# Designing a minibinder against a bacterial SDR oxidoreductase

An arginine on a target loop stands out at this site, offering charge and a long side chain to pack against beside a surface made mostly of small and hydrophobic residues. The target is a bacterial SDR family NAD(P)-dependent oxidoreductase, and the binder has 90 residues. All structures here are computed, and every binding verdict is a prediction from a modeled interface.

Target sequence: HGVLNCSRHALAQMVEAGRGGRIVTVISDAGRVGEIHGLEAYSAAKAGAAGVTRSLARLGGRHGVTANCVALGGTRTPATAELLDDPETARKVFASYMLRRPGEPTDGAGLVVVLASRAGAWVTGQTIPVNGGYSVAL

Starting binder: MVEVITLEELKKKKKPGGVPFVVFAESPDTVKFYAVFDDDVYLVRDLTSLSPEDRDSPEFLEELTEQVTEFMSWMAEFVEAAEEEEEEEQ

Backbone model:
């Protein structure tokens, strides 16, 4: 399980150095843009990432390490840009999103940066949807 | 075992298993970006050239934001392409 192995390795290095750290895992919470259903594989992977995140946060907390997960909603790509430039199509595709639009790659970057900085020091063990209001629980 | 590759090499990979994850690991001396596919882990960025006293600076935060945005763009495109290949194989 690559996420677990990668994250355990990073945590071990941070513990050994004794200076704390931040682990932020980013996952896609949605399948292909234009599909309003997540695939079962993405749902299972999301649950696994959330579990790993909680475990890392528990282990790392005593060592000044936070661990969090950011779950991104459907995000605009060059492959889908022309399709989504049609307002009728965009409205149908993103009707389940409270913000009624696709995400942009920048929409989640700010949160990741906050979680990776000193500003995020009190947030740990969390899986946070950044999805325009599509999913309310992980 | 962690393989070191460039983002361009990562973009060329086909049929990686499972759902991709990006892991950002920040410590006082380094920021590392990993792309993870099931059991395959790739180190794609290592920003150890950044000064430790710069890690809360506007310059560091801007660089981090740019790098994070680039990886999030890649992740979104990868998810789209992988689902297209799955449909074609069916």
């Amino acid at each position: 399980h690559g996420v677990l192995n990668c994250s355990r390795h990073a945590l071990a290095q941070m513990v050994e150095a004794g200076r704390g750290g931040r682990i932020v895992t980013v996952i896609s919470d949605a399948g292909r843009v234009g599909e309003i259903h997540g695939l079962e594989a993405y749902s299972a992977a999301k649950a696994g990432a959330a579990g790993v995140t909680r475990s890392l946060a528990r282990l790392g907390g005593r060592h000044g390490v936070t661990a969090n997960c950011v779950a991104l909603g459907g995000t605009r790509t060059p492959a889908t840009a022309e399709l989504l430039d049609d307002p009728e199509t965009a409205r149908k595709v993103f009707a389940s999103y409270m913000l009624r639009r696709p995400g942009e790659p920048t929409d989640g970057a700010g949160l990741v940066v906050v979680l990776a900085s000193r500003a995020g020091a009190w947030v740990t063990g969390q899986t946070i949807p950044v999805n325009g209001g599509y999913s309310v629980a992980l | 075992m962690v393989e070191v590759i460039t983002l361009e090499e990562l973009k060329k990979k086909k049929k990686p298993g499972g759902v991709p994850f990006v892991v950002f690991a920040e410590s006082p001396d380094t920021v590392k970006f990993y792309a993870v596919f099931d059991d395959d882990v790739y180190l794609v960025r290592d920003l150890t050239s950044l000064s430790p006293e710069d890690r809360d600076s506007p310059e560091f935060l801007e660089e981090l934001t740019e790098q994070v945005t680039e990886f999030m763009s890649w992740m979104a495109e990868f998810v789209e392409a992988a689902e297209e290949e799955e449909e074609e194989e069916q």

The binder's first strand pairs with the target strand running from Arg22 to Val26. Its second helix crosses the target helix bearing Ala109, Val112 and Val113, then reaches that loop arginine, Arg32. Each mutant is compared with the incumbent, the best design so far, and substitutions always refer to the binder.

## Helix against helix

In terms of binding the target, L64V+E86D presumably leaves the binder on par with the incumbent. Binder Leu64 rests on target Val113, while the shorter valine also reaches Ala109 and Val112 in a shifted pose. The shift costs contacts elsewhere, including binder Asp38's backbone hydrogen bond to target Gly2, so gains and losses may cancel. Neither acid at position 86 makes steady contact.

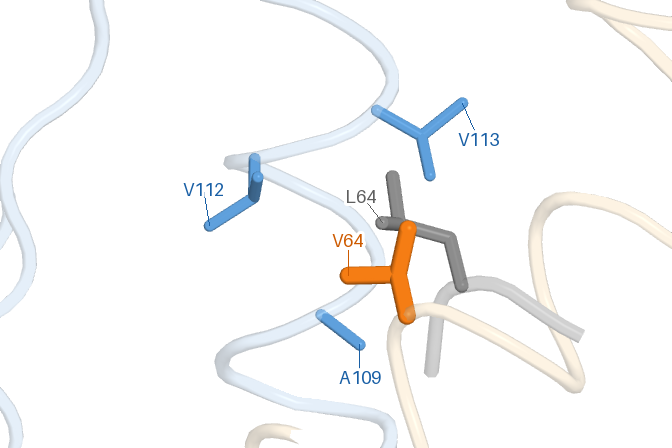
L64V near target Ala109, Val112 and Val113, with the old binder laid onto the new pose and the old side chain gray, the new one orange and target residues blue. Throughout, dashed lines are the polar contacts of just the one model drawn; the description keeps to bonds found in a majority of the models.

What L61K+L64G produces is weaker predicted binding. Binder Leu61 only grazes target Val113 and Ser117, and lysine holds no steady contact. Gly64 all but gives up the leucine's packing on Val113. Since valine is tolerated there, this patch probably needs some hydrophobic cover, although the lysine may share the blame.

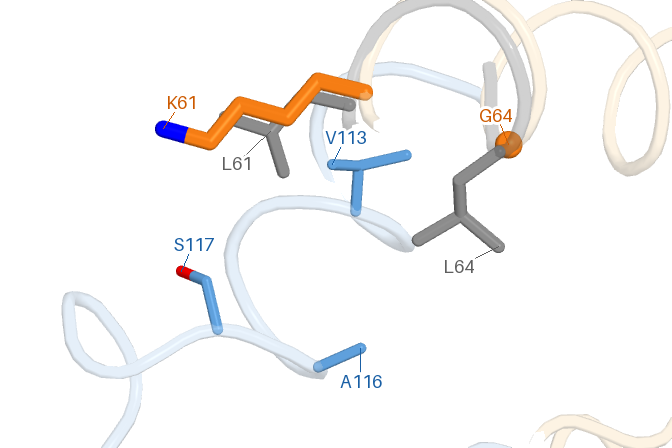
L61K and L64G with target Val113, Ala116 and Ser117.

When T65L+V68A is applied, contact with the target should strengthen. Binder Thr65 hardly reaches target Ala109 and Val113, whereas leucine settles onto both, and Ala68 keeps the valine's contacts with Ala109 and Val112. A larger nonpolar side chain beside a trimmed one plausibly fits this hydrophobic helix face better. The pair is carried forward in the new incumbent.

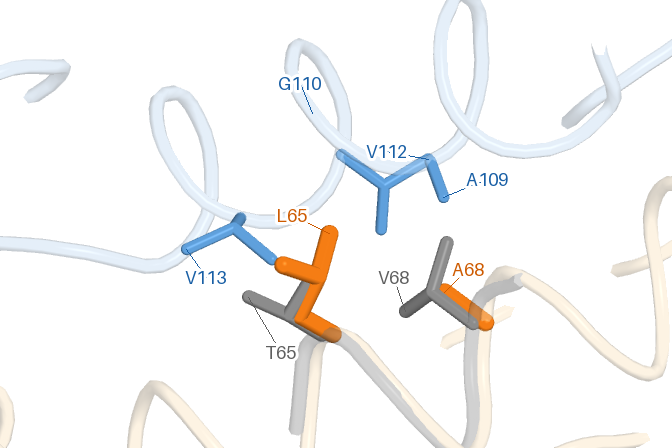
T65L and V68A with target Ala109, Gly110, Val112 and Val113.

## The paired strand and the arginine loop

F24L+R55F presumably makes a binder that matches the incumbent. Binder Phe24 hydrogen-bonds through its backbone to target Val24 and leans on Val112. Leucine keeps that bond and packs on Val24 instead, so an aromatic ring seems dispensable. Position 55 has no lasting contact before or after.

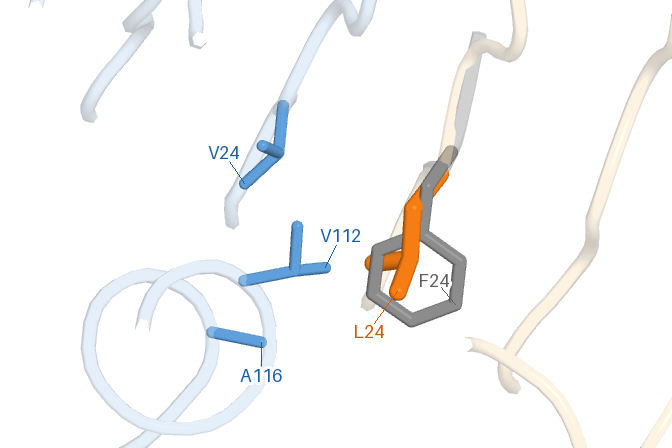
F24L with target Val24, Val112 and Ala116.

R55M+E83D produces essentially unaltered binding in the model. Binder Glu83 lies against target Gly31 and Arg32 and hydrogen-bonds to the arginine's backbone; the shorter aspartate retains only the Arg32 packing. Met55 merely brushes the target. New salt bridges from binder Glu53 and Asp54 to target Arg19 and Arg118, respectively, may compensate.

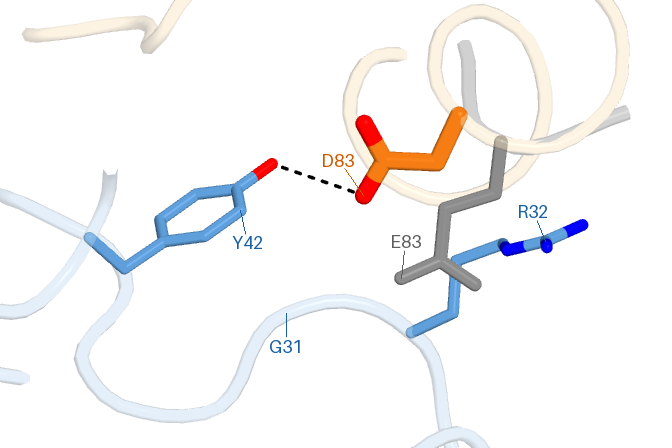
E83D with target Gly31, Arg32 and Tyr42.

With M72L+E83W, the hold on the target should persist about unchanged. Leucine at binder position 72 keeps the methionine's contacts with target Val26, Gly108 and Ala109 but misses Leu72 and Pro105. Trp83 trades target Arg32 for His37 and Gly38 while staying on Gly31, showing that this loop has room for a large ring.

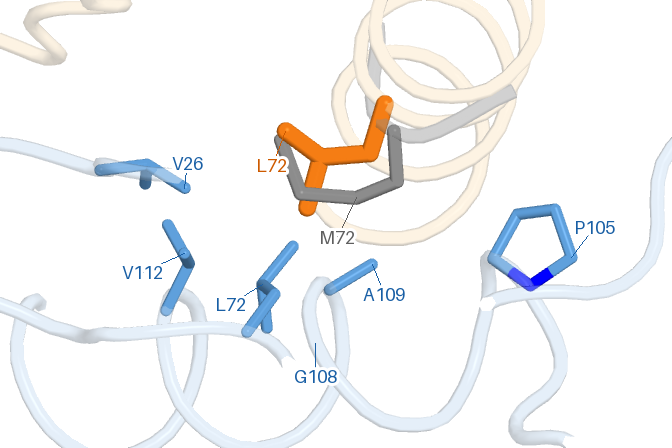
M72L with target Val26, Leu72, Pro105, Gly108, Ala109 and Val112.

As a partner for the target, F24Y+V79L is presumably far inferior to the incumbent. Binder Tyr24 loses the phenylalanine's backbone bond to target Val24 and its packing on Val112, turning up against Ala10 and Ile23. Leu79 meets target Ser28 where valine met Gly31, and binder Val19 and Phe21 both leave target Ala45. Perhaps the hydroxyl is unwelcome among nonpolar neighbors and disturbs the strand pairing, but neither substitution is tested alone.

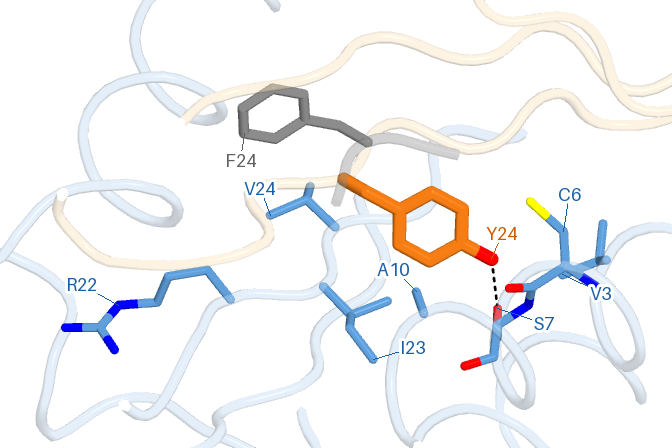
F24Y with target Ala10, Ile23, Val24 and nearby residues.

What R55V+E80F produces is much weaker predicted binding. Binder Glu80 packs on target Arg32 and Thr80, forms a salt bridge with the arginine and hydrogen-bonds to the Val33 backbone. Phenylalanine abandons all of this for Gly74 and Thr75, and binder Val79 and Glu83 slip off target Gly31. Position 55 still has no steady contact, making the bulky ring the likelier cause.

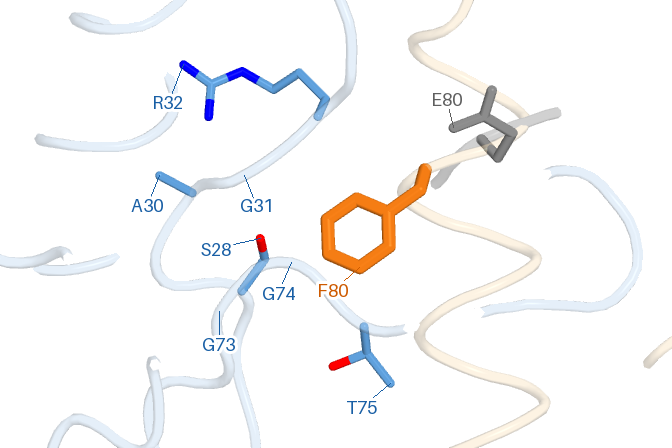
E80F with target Gly31, Arg32, Gly74, Thr75 and nearby residues.

## The hydrophobic patches and their rims

When D54Y+L65K is applied, contact with the target should weaken. Position 54 makes no steady contact as either residue, and binder Lys65 touches the same target Ala109 and Val113 as the leucine. Those contacts do not explain the drop, though placing a charge against a nonpolar patch could. Binder Phe21 also loses target Ala49.

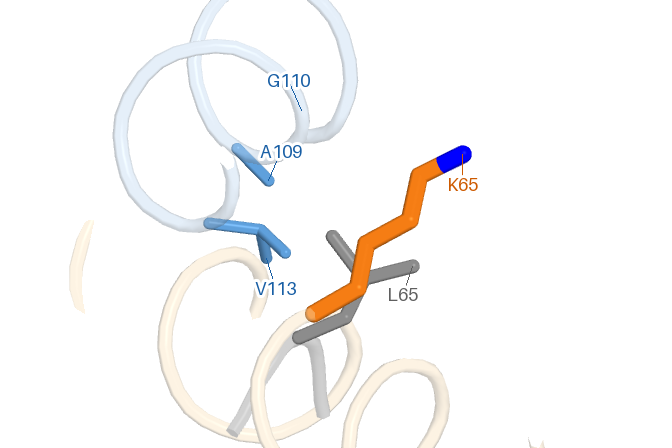
L65K with target Ala109, Gly110 and Val113.

V36L+E84Y presumably puts the binder far behind the incumbent. Binder Leu36 adds target Cys6 to the valine's Gly2 and Val3, and Tyr84 reaches target Thr80 and Leu83, where glutamate had no steady partner. Meanwhile, binder Val19 and Phe21 lose target Ala45, and binder Val41 loses target Gly2. The new contacts may come at the cost of the overall fit.

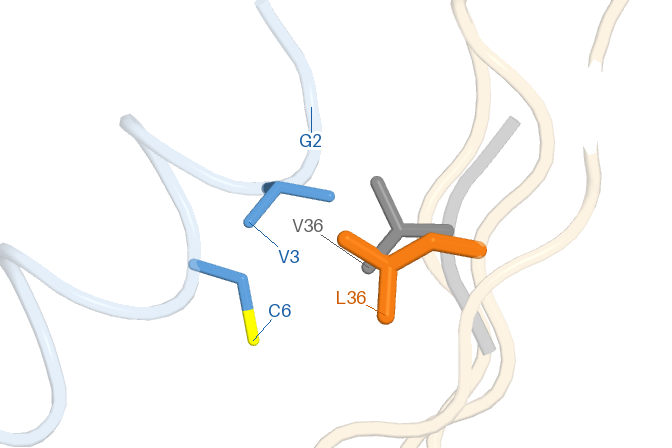
V36L with target Gly2, Val3 and Cys6.

S27A+D39E yields about the same predicted binding. Alanine at binder position 27 loosens the serine's contact with target Met14. Glu39 stays against target His1 but drops the aspartate's hydrogen bond to it. These rim interactions appear to contribute little.

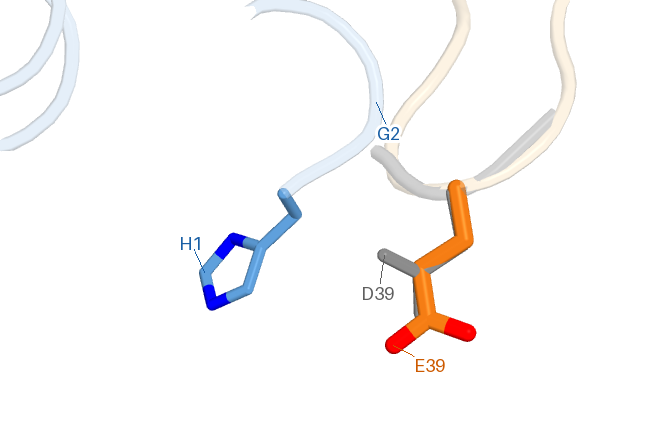
D39E with target His1 and Gly2.

Apply V19A+M75A and the grip on the target should weaken sharply. Binder Val19 covers target Ile27 and Ala45, while alanine touches only Tyr42. Binder Met75 spans target Val26, Ile27 and Ser28, and alanine keeps none of them. Both substitutions uncover Ile27, suggesting that burying this stretch matters, and binder contacts at target Gly31 and Val33 fade too.

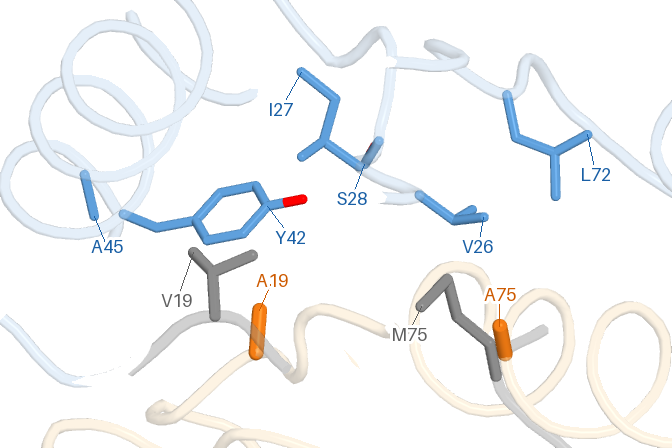
V19A and M75A with target Val26, Ile27, Ser28, Tyr42, Ala45 and Leu72.

## Flanking loops and strand contacts

For binding purposes, D38E+E80D is presumably level with the incumbent. Binder position 38 bonds to target Gly2 through its backbone, which either acid can do. Asp80 gives up the glutamate's salt bridge to target Arg32 and its bond to Val33, but still packs on the arginine and hydrogen-bonds to Thr77. Losing the salt bridge alone is therefore unlikely to explain the phenylalanine result; a polar residue that stays by Arg32 seems sufficient.

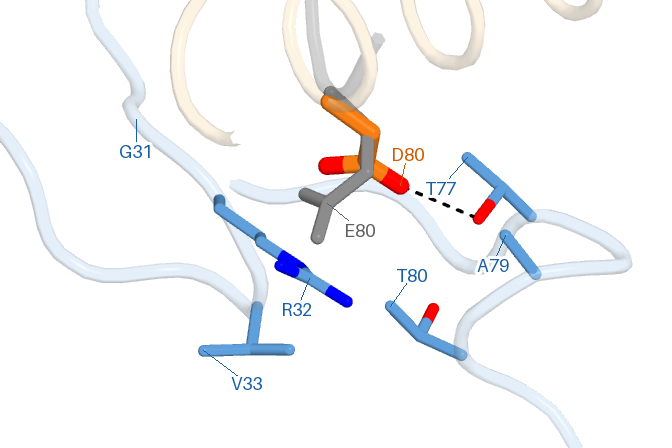
E80D with target Arg32, Val33, Thr77, Thr80 and nearby residues.

What E26V+E83Y produces is tighter predicted binding. Binder Val26 preserves the glutamate's backbone bond to target Arg22 and adds packing on Ala116; valine also suits strands generally. Tyr83 stays on target Gly31 and Arg32, reaches Leu39 and swaps a hydrogen bond with the Arg32 backbone for one with Gly38's. Unlike tryptophan, it extends along the loop without leaving the arginine. Either change could be responsible, and both enter the new incumbent.

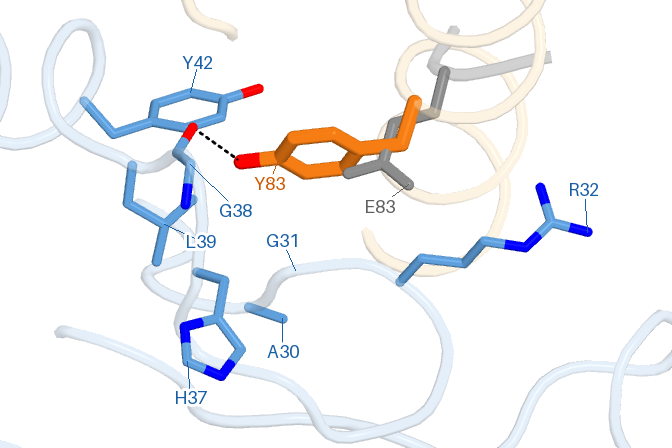
E83Y with target Gly31, Arg32, Gly38, Leu39 and nearby residues.

When V22I+D56E is applied, contact with the target should strengthen. Binder Ile22 retains the valine's backbone bond to target Val26 and now packs on that residue, while binder Phe24 gains packing on target Val24. Glu56 loses the aspartate's salt bridge to target Arg118 but keeps its packing and the hydrogen bond to the arginine's backbone, and adds Ser117. Better packing is the plausible benefit, and this mutant becomes the incumbent.

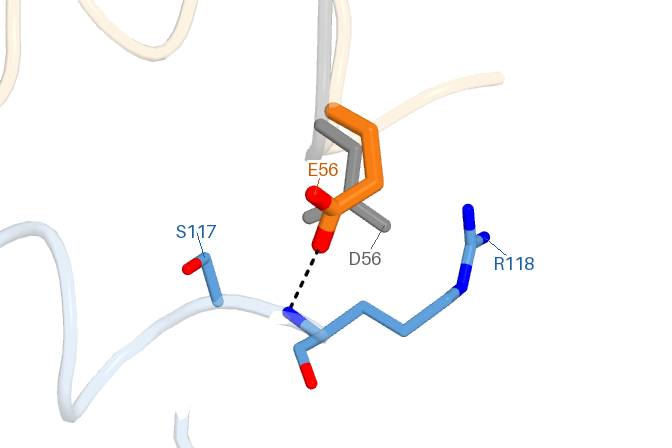
D56E with target Ser117 and Arg118.

V36I+E84R presumably leaves the binder equal to the incumbent in binding. Binder Ile36 adds target Cys6 to the valine's Gly2 and Val3, and Arg84, like the glutamate, only skims target Ala79. Leucine reached Cys6 too, so that mutant's poor showing may reflect leucine's different branching or the accompanying tyrosine.

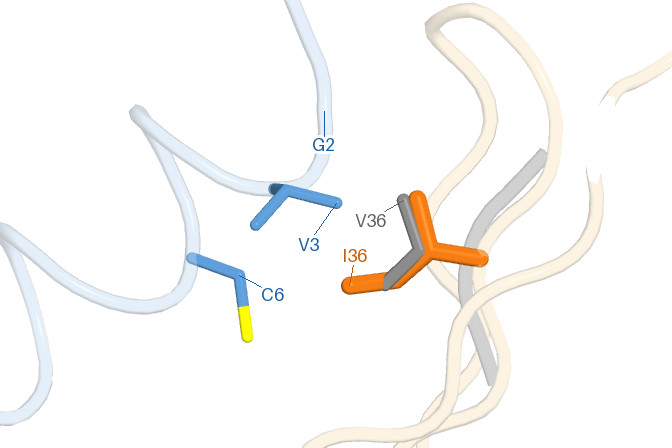
V36I with target Gly2, Val3 and Cys6.

V26D+E77V gives far weaker predicted binding. Binder Asp26 keeps the valine's contacts with target Arg22 and Ala116, but aspartate is a poor strand former and places a charge close to the backbone. Val77 loses the glutamate's packing on target Thr77 and Pro78. Binder Glu56 also lets go of target Ser117 and the Arg118 backbone, and binder Val19 leaves target Ala45. Either substitution could be behind the decline.

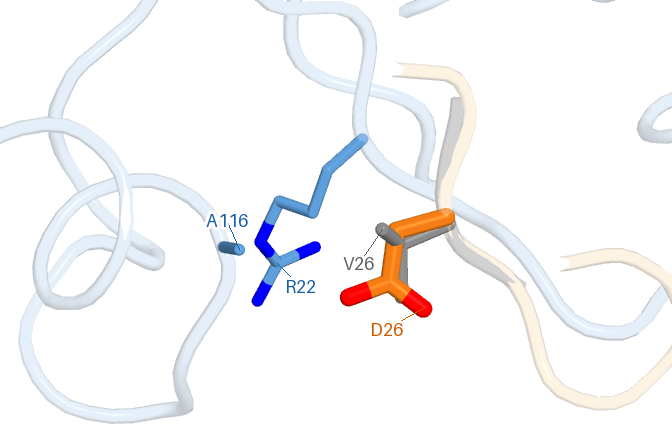
V26D with target Arg22 and Ala116.

## What this target wants

The best design combines V22I+E26V+D56E+T65L+V68A+E83Y. It is predicted to bind far better than the starting binder, with a confidently modeled interface.

Final binder: MVEVITLEELKKKKKPGGVPFIVFAVSPDTVKFYAVFDDDVYLVRDLTSLSPEDRESPEFLEELLEQATEFMSWMAEFVEAAYEEEEEEQ

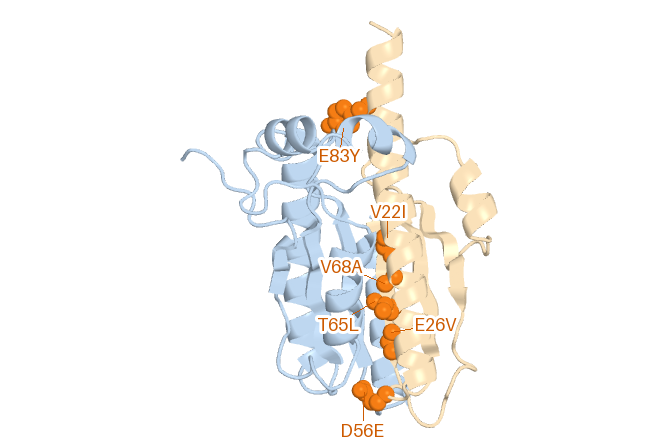
The final complex, with the target pale blue, the binder pale orange and side chains that differ from the start as orange spheres.

The predictions favor an intact strand pairing lined with nonpolar side chains: binder Ile22, Phe24 (or leucine) and Val26 opposite target Val26, Val24 and Arg22, respectively. Nearby, they favor keeping binder Val19, Phe21 and Met75 over the target's Ile27 and Ala45 region. Every large decline involves losing the contact between binder position 19 and target Ala45, though one neutral mutant loses it too.

Against target Ala109, Val112 and Val113, the preferred binder helix has leucine or valine at 64, leucine at 65 and a small alanine at 68, with methionine or leucine at 72. By target Arg32, the models favor an acid at binder position 80 and tyrosine at 83, whose packing on target Gly31 and Arg32 persists in the final model while its hydrogen bond does not. They also favor keeping the binder's Glu56 and Glu77 on their flanking loops. Individual salt bridges appear negotiable.

Since the substitutions come in pairs, the warnings are inferences. The predictions argue against lysine on the hydrophobic helix face, shrinking positions 19 and 75 together, glycine at 64, tyrosine at 24, aspartate at 26, phenylalanine at 80, and added bulk that gains local contacts while pulling the binder off the central hydrophobic surface.